Designing a minibinder against a bacterial dioxygenase ferredoxin

The target is the ferredoxin subunit of bacterial 3-phenylpropionate/cinnamic acid dioxygenase, an electron carrier.

Target sequence: MAWVQVAGLADMKEGQGVKICYLGRVVAVFLTEGELYAVDDRCTHAEASLSEGEVFDTEVECPLHGAVFDLVTGEALTFPATRPVGTYPTRVEEGKVLVQVPEDGPGSV

The binder was an 80-residue miniprotein.

Starting sequence: QNFQNPSKRERELEVDGFRVDVKWREEKVAFRYKNPQGFAYARIVSAKGVRTEKDLRRRAKEFVELVKVELAEFEKLLNQ

Here is the predicted structure of the unmutated complex.
Amino acid sequence: MAWVQVAGLADMKEGQGVKICYLGRVVAVFLTEGELYAVDDRCTHAEASLSEGEVFDTEVECPLHGAVFDLVTGEALTFPATRPVGTYPTRVEEGKVLVQVPEDGPGSV
Amino acid sequence: QNFQNPSKRERELEVDGFRVDVKWREEKVAFRYKNPQGFAYARIVSAKGVRTEKDLRRRAKEFVELVKVELAEFEKLLNQ
Repeated sequence: MAWVQVAGLADMKEGQGVKICYLGRVVAVFLTEGELYAVDDRCTHAEASLSEGEVFDTEVECPLHGAVFDLVTGEALTFPATRPVGTYPTRVEEGKVLVQVPEDGPGSV
Repeated sequence: QNFQNPSKRERELEVDGFRVDVKWREEKVAFRYKNPQGFAYARIVSAKGVRTEKDLRRRAKEFVELVKVELAEFEKLLNQ
């Protein structure tokens, strides 16, 4: 597990999603109501980027079919999604936003 | 901001027999529907388009049209 820099906290906007890629793993990071959340960027229902979705409280709506996910737990909250997304720890150090990401690439089976 | 304004917090509407929950936050509005069968559906839109009672009713109707489509798909899965 590695702490990867996402952005300066001052550069992030409330209700904004930002996408990062680390060793082939794509993670969406959100600032909402003063807190940071990180989840898998890929919607589990379809090929869509959650970082581009609309944020409401601690929830994000997938831009393609409107499935809503809980940013705290990764759970799919509404149809048509039924599977959760992964979540990742976040931290702020010296004004920098960090996400803890596995050092392995995405699934080397 | 305006905690005493019902349109800025939460409302419940009935549209075409569907009970719709509406929640406001700053620049966004969430429309939500749930039924006893376990179907849940929501859409989040800009608050700019939901400023008057007329806007609210129009947007709620648009939301319910989506609910009708998605609920029909959900019910097909229940009958498989």

The target site comprised strand residues Glu54, Val55, Phe56, Glu59, Glu61, Gly66 and Val68, and loop residues Glu33, Asp57, His65, Leu77, Thr78 and Phe79. All structures here were predicted, and every outcome comes from scoring their interfaces rather than from measurement. Mutations were made only in the binder, and each mutant was compared with the working design, the best up to that point.

With glutamine in place of loop residue Arg25 and phenylalanine in place of Arg43 on strand 4, predicted affinity decreased. Arg25 had lain against target Phe56 and formed a salt bridge with Asp57, while Arg43 had paired with target Glu61. The mutant could not be placed reliably. Losing positive charge opposite an acidic surface is a plausible cause, though neither mutation was isolated.

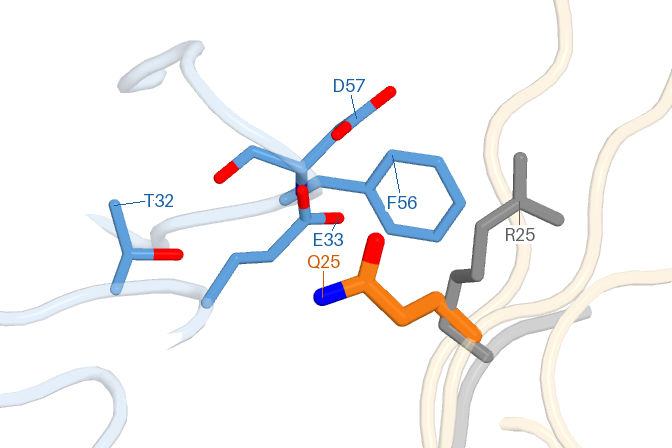
Glutamine in place of Arg25 near target Glu33, Phe56 and Asp57, with the old side chain gray, the new one orange and target residues blue. The close-ups each come from a single predicted structure, whose polar contacts are dashed; the discussion ignores those that don't recur across predictions.

Leucine in place of Lys23 on strand 2, with tyrosine in place of Ile44 on strand 4, was inferior by the score. Both original side chains had touched target Phe56. Ile44 had also met target Glu54 and Glu61, hydrogen-bonding to the latter through its backbone. The mutant's binding mode was too uncertain to show what replaced these contacts.

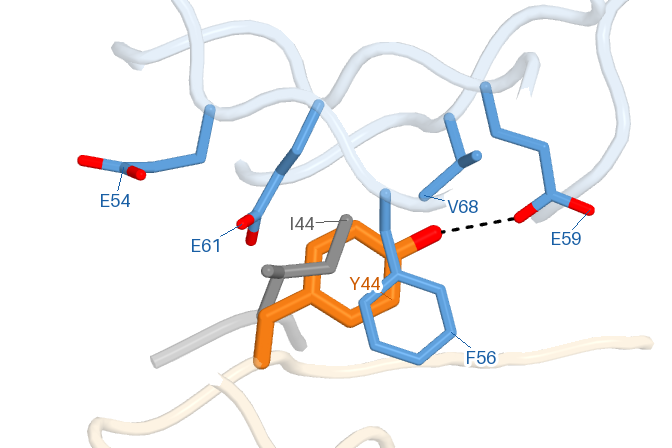
Tyrosine in place of Ile44, with target Glu54, Phe56 and Glu61.

Serine in place of Arg25 and tyrosine in place of Phe39 on strand 4 were together expected to hurt. Phe39 had rested against target Phe79, and again no dependable arrangement emerged. Serine lacks the charge and reach of arginine for target Asp57, but the added tyrosine hydroxyl may also have mattered.

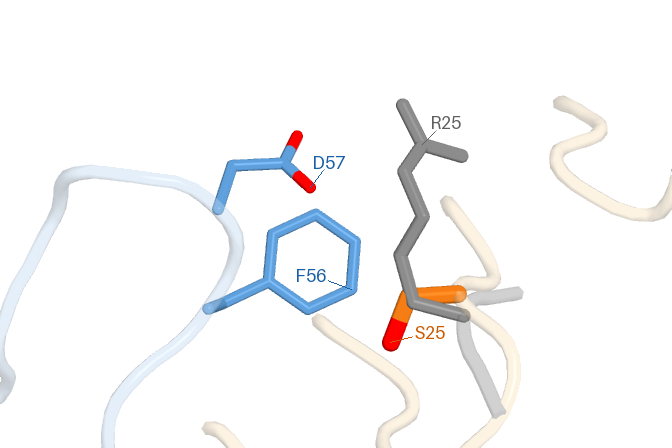
Serine in place of Arg25, with target Phe56 and Asp57.

Glutamine in place of Tyr41 on strand 4 was predicted to boost binding. The tyrosine had only grazed target Thr78 and Phe79, whereas glutamine hydrogen-bonded to the Phe79 backbone. Binder Glu70 also came into contact with Phe79. A flexible polar side chain apparently suited this exposed backbone better than a bulky ring. Gln41 entered the working design.

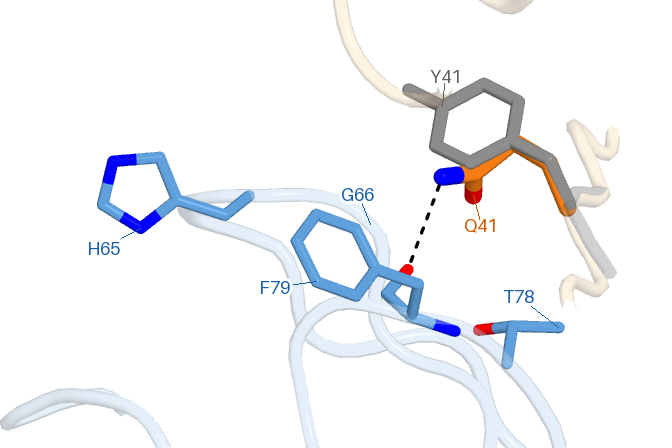
Glutamine in place of Tyr41, with target Thr78 and Phe79.

Next came lysine in place of Gln41 and histidine in place of Arg43, and the modelled interface improved. Lysine kept the bond to the target Phe79 backbone and added bonds to the backbones of His65 and Gly66, as suits an ammonium group among carbonyl oxygens. Arg43 had by then been only marginally in touch with target Glu61, while histidine lay against it and hydrogen-bonded to it. Either mutation could have contributed, and both were kept.

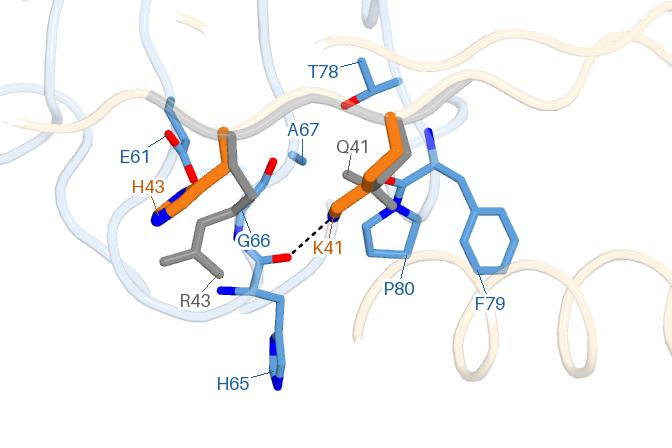
Lysine in place of Gln41 and histidine in place of Arg43, with target Glu61, His65, Gly66 and Phe79.

Alanine in place of Lys76 on the helix left the score about level. Neither residue made a lasting contact with the target, which probably explains the indifference. Lys76 stayed.

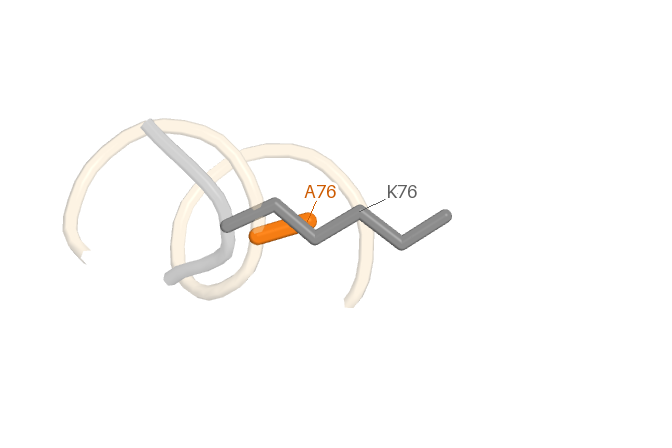
Alanine in place of Lys76, with no target residue close enough to be drawn.

For leucine in place of Ala40 on strand 4 and arginine in place of Lys41, predicted affinity decreased sharply. Ala40 had sat against target Thr78 and shared a backbone-to-backbone hydrogen bond with Phe79, beside the bonds made by Lys41. The mutant had no trustworthy placement. Branched leucine or the broad arginine head may have fitted poorly against these loops, but their effects could not be separated.

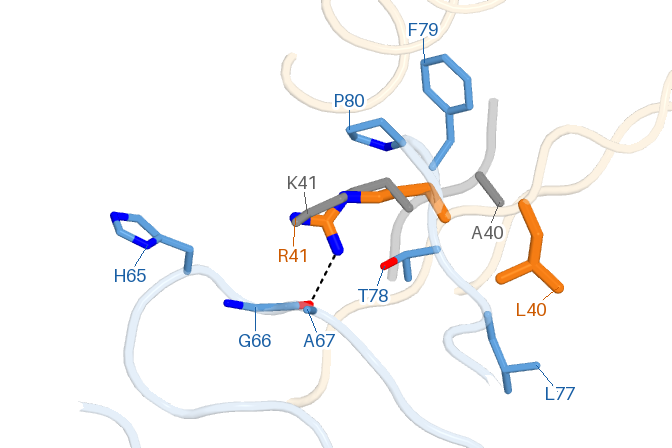
Leucine in place of Ala40 and arginine in place of Lys41, with target His65, Gly66, Thr78 and Phe79.

Alanine in place of Arg32 on strand 3 made little difference to predicted binding. A salt bridge with target Glu59 disappeared with nothing to replace it, suggesting that this charge pair contributed little. The mutation was not adopted.

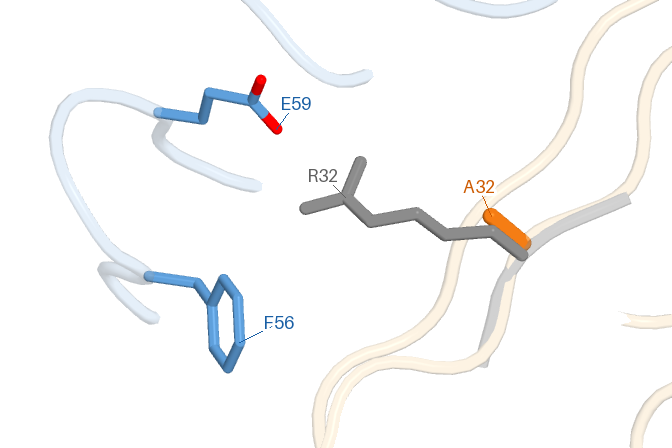
Alanine in place of Arg32, with target Phe56 and Glu59.

The modelled interface deteriorated with valine in place of Lys41 and methionine in place of helix residue Leu77. Valine, short and nonpolar, made none of the lysine's bonds to the target backbone and only brushed Thr78. Methionine preserved the leucine's contact with target Phe79. That points toward position 41 without proving it responsible.

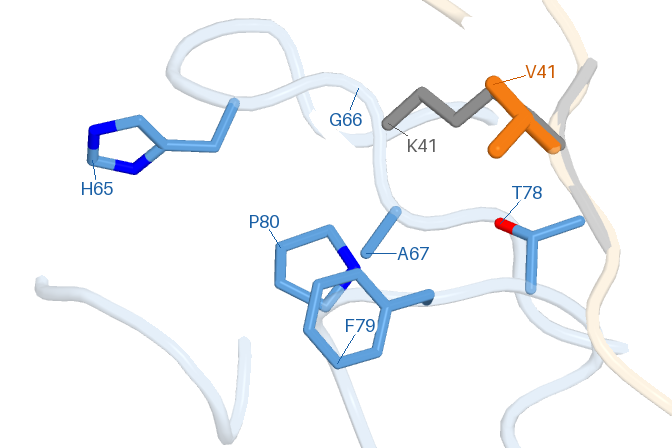
Valine in place of Lys41, with target His65, Gly66, Thr78 and Phe79.

Histidine in place of Arg25, combined with phenylalanine in place of Ala30 on strand 3, was predicted to diminish binding. Histidine touched target Phe56 and Glu33 and hydrogen-bonded to Glu33 and Asp57, but the salt bridge was gone. Phe30 met target Phe56 as alanine had, and binder Lys41 lost its bond to Gly66. The lost charge or a shift caused by the added ring could account for the result.

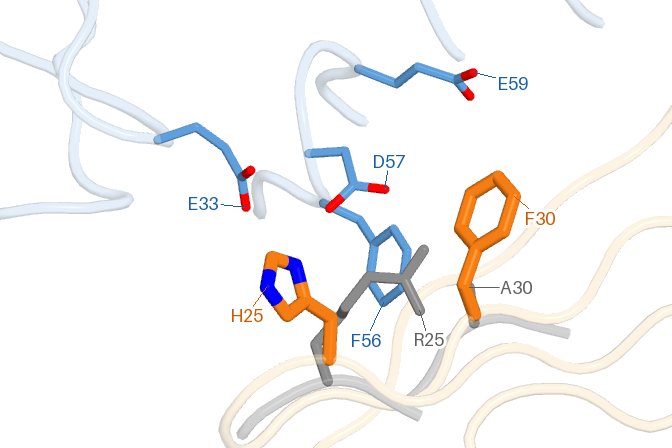
Histidine in place of Arg25 and phenylalanine in place of Ala30, with target Glu33, Phe56 and Asp57.

Isoleucine in place of Ala42 on strand 4 and methionine in place of helix residue Phe74 scored much like the working design. Isoleucine settled against target Val68 and Thr78, which alanine had scarcely reached. However, Met74 gave up the contact with target Phe79, binder Ala40 lost its hold on Thr78 and Phe79, and Lys41 lost its bond to His65. Gains and losses may have cancelled, and neither mutation was kept.

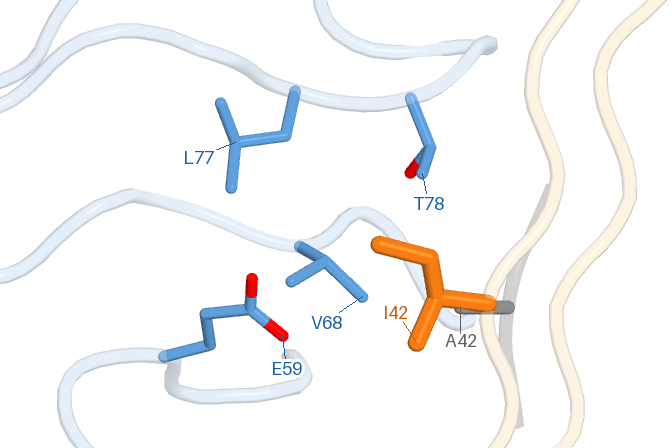
Isoleucine in place of Ala42, with target Val68 and Thr78.

Tyrosine in place of Ile44, this time alone, was expected to hurt. It retained the contacts with target Glu54 and Phe56 and the backbone bond to Glu61. It also lay against Glu59, Glu61 and Val68 and hydrogen-bonded to Glu59, while binder Lys41 lost its bond to target Gly66. A wider footprint was thus no advantage, perhaps because the ring disturbed how the strand sat.

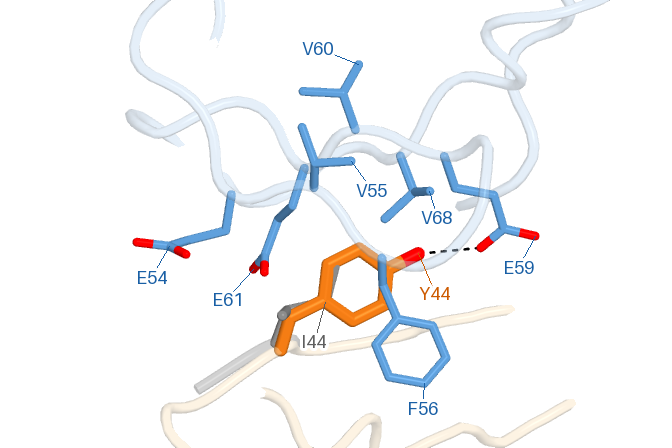
Tyrosine in place of Ile44, with target Phe56, Glu59, Glu61 and Val68.

The mutant with tyrosine in place of Arg32 and lysine in place of Ala40 was superior by the score. Tyrosine exchanged the salt bridge to target Glu59 for a hydrogen bond. Lysine kept the alanine's contact with target Thr78 and its backbone bond to Phe79, so position 40 had room for a long, unbranched side chain. These similar contacts do not explain the gain. Both mutations were carried forward.

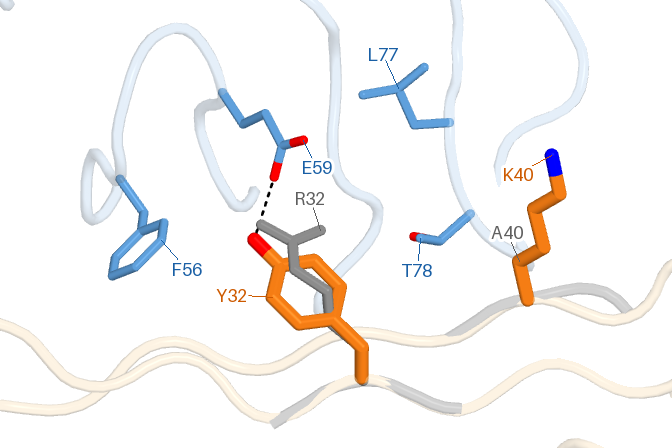
Tyrosine in place of Arg32 and lysine in place of Ala40, with target Glu59 and Thr78.

On the helix, aspartate in place of Glu70 and isoleucine in place of Glu73 increased predicted affinity. Both positions touched target Phe79 before and after. Isoleucine offers an aromatic ring a more hydrophobic neighbor than glutamate does, and it removes a negative charge near an acidic target, though its share of the gain is unknown. The pair joined the working design, even though binder Lys41 lost its bonds to the His65 and Phe79 backbones.

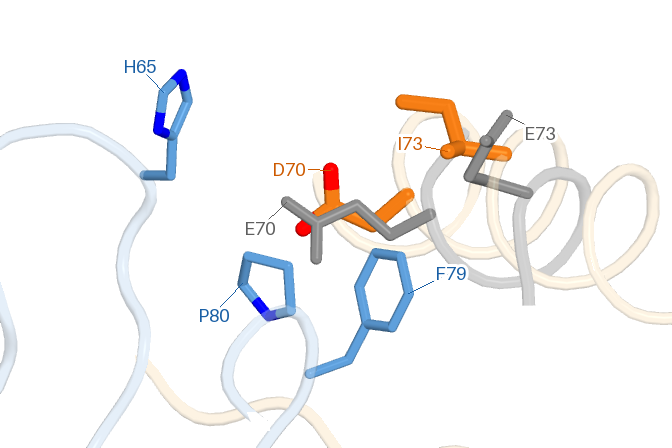
Aspartate in place of Glu70 and isoleucine in place of Glu73, with target His65 and Phe79.

Predicted binding hardly moved with arginine in place of loop residue Lys8 and tyrosine in place of Phe74. Lysine had just skimmed target Glu33, whereas arginine formed salt bridges with Glu33 and Asp57. Tyrosine maintained the contact with target Phe79. Exposed salt bridges often yield little because they compete with water, which may apply here. The working design was unchanged.

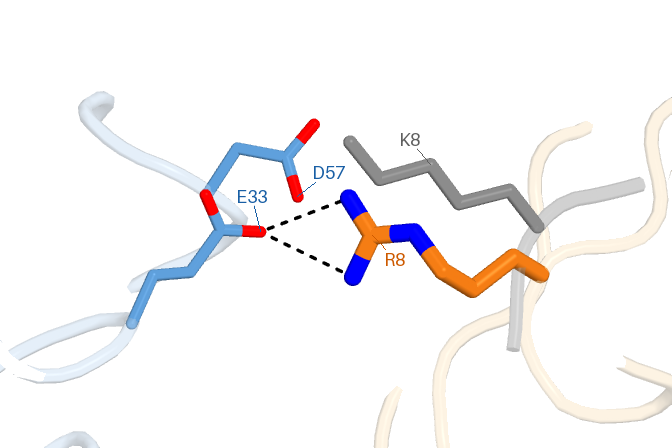
Arginine in place of Lys8, with target Glu33 and Asp57.

Valine in place of Ala30 was predicted to diminish binding greatly. Both residues touched target Phe56, so the contacts alone give no explanation. Close approach to that ring may require a small side chain. Size cannot be the whole story, since the mutant containing Phe30 suffered less, and valine's branching next to the backbone may be especially awkward.

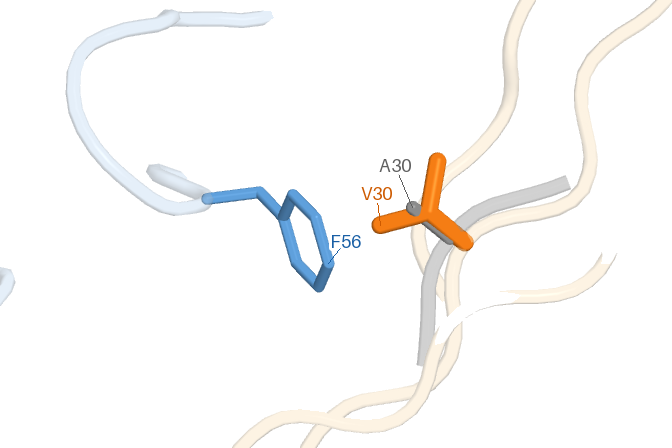
Valine in place of Ala30, with target Phe56.

The best design overall carried Tyr32, Lys40, Lys41, His43, Asp70 and Ile73. It was far superior to the start by the score, and its interface was predicted with confidence.

Final sequence: QNFQNPSKRERELEVDGFRVDVKWREEKVAFYYKNPQGFKKAHIVSAKGVRTEKDLRRRAKEFVELVKVDLAIFEKLLNQ

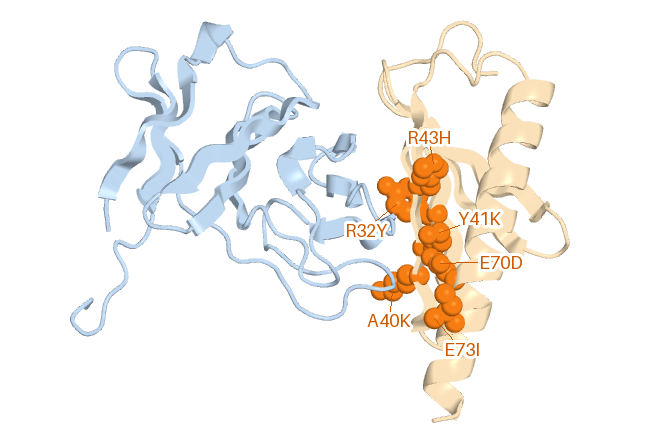
The final complex, with the target pale blue, the binder pale orange and side chains that differ from the start as orange spheres.

The predictions favor a binder that surrounds both target Phe56 and Phe79. At Phe56, they favor a small alanine at binder position 30 and an aliphatic isoleucine at 44, flanked by Lys23, Arg25 and Lys28. Arg25 pairs with target Asp57, and every mutant lacking it fared worse, although each had another mutation. Lys28, never varied, pairs with target Glu54 and bonds to the Val55 backbone. At target Phe79, the favored surroundings are mostly hydrophobic: binder Phe39, Ile73, Phe74 and Leu77, with Asp70 alongside.

Between these patches, the models favor backbone hydrogen bonds from binder positions 40 and 44 to target Phe79 and Glu61, and hydrogen-bonding side chains, Tyr32 and His43, opposite target Glu59 and Glu61. Position 41 did well with glutamine or lysine, although Lys41 was no longer a steady contact in the final model. The predictions argue against valine at 30, tyrosine at 44, and the combination of leucine at 40 with arginine at 41. They also give little reason to pursue extra salt bridges or a wider footprint for their own sake.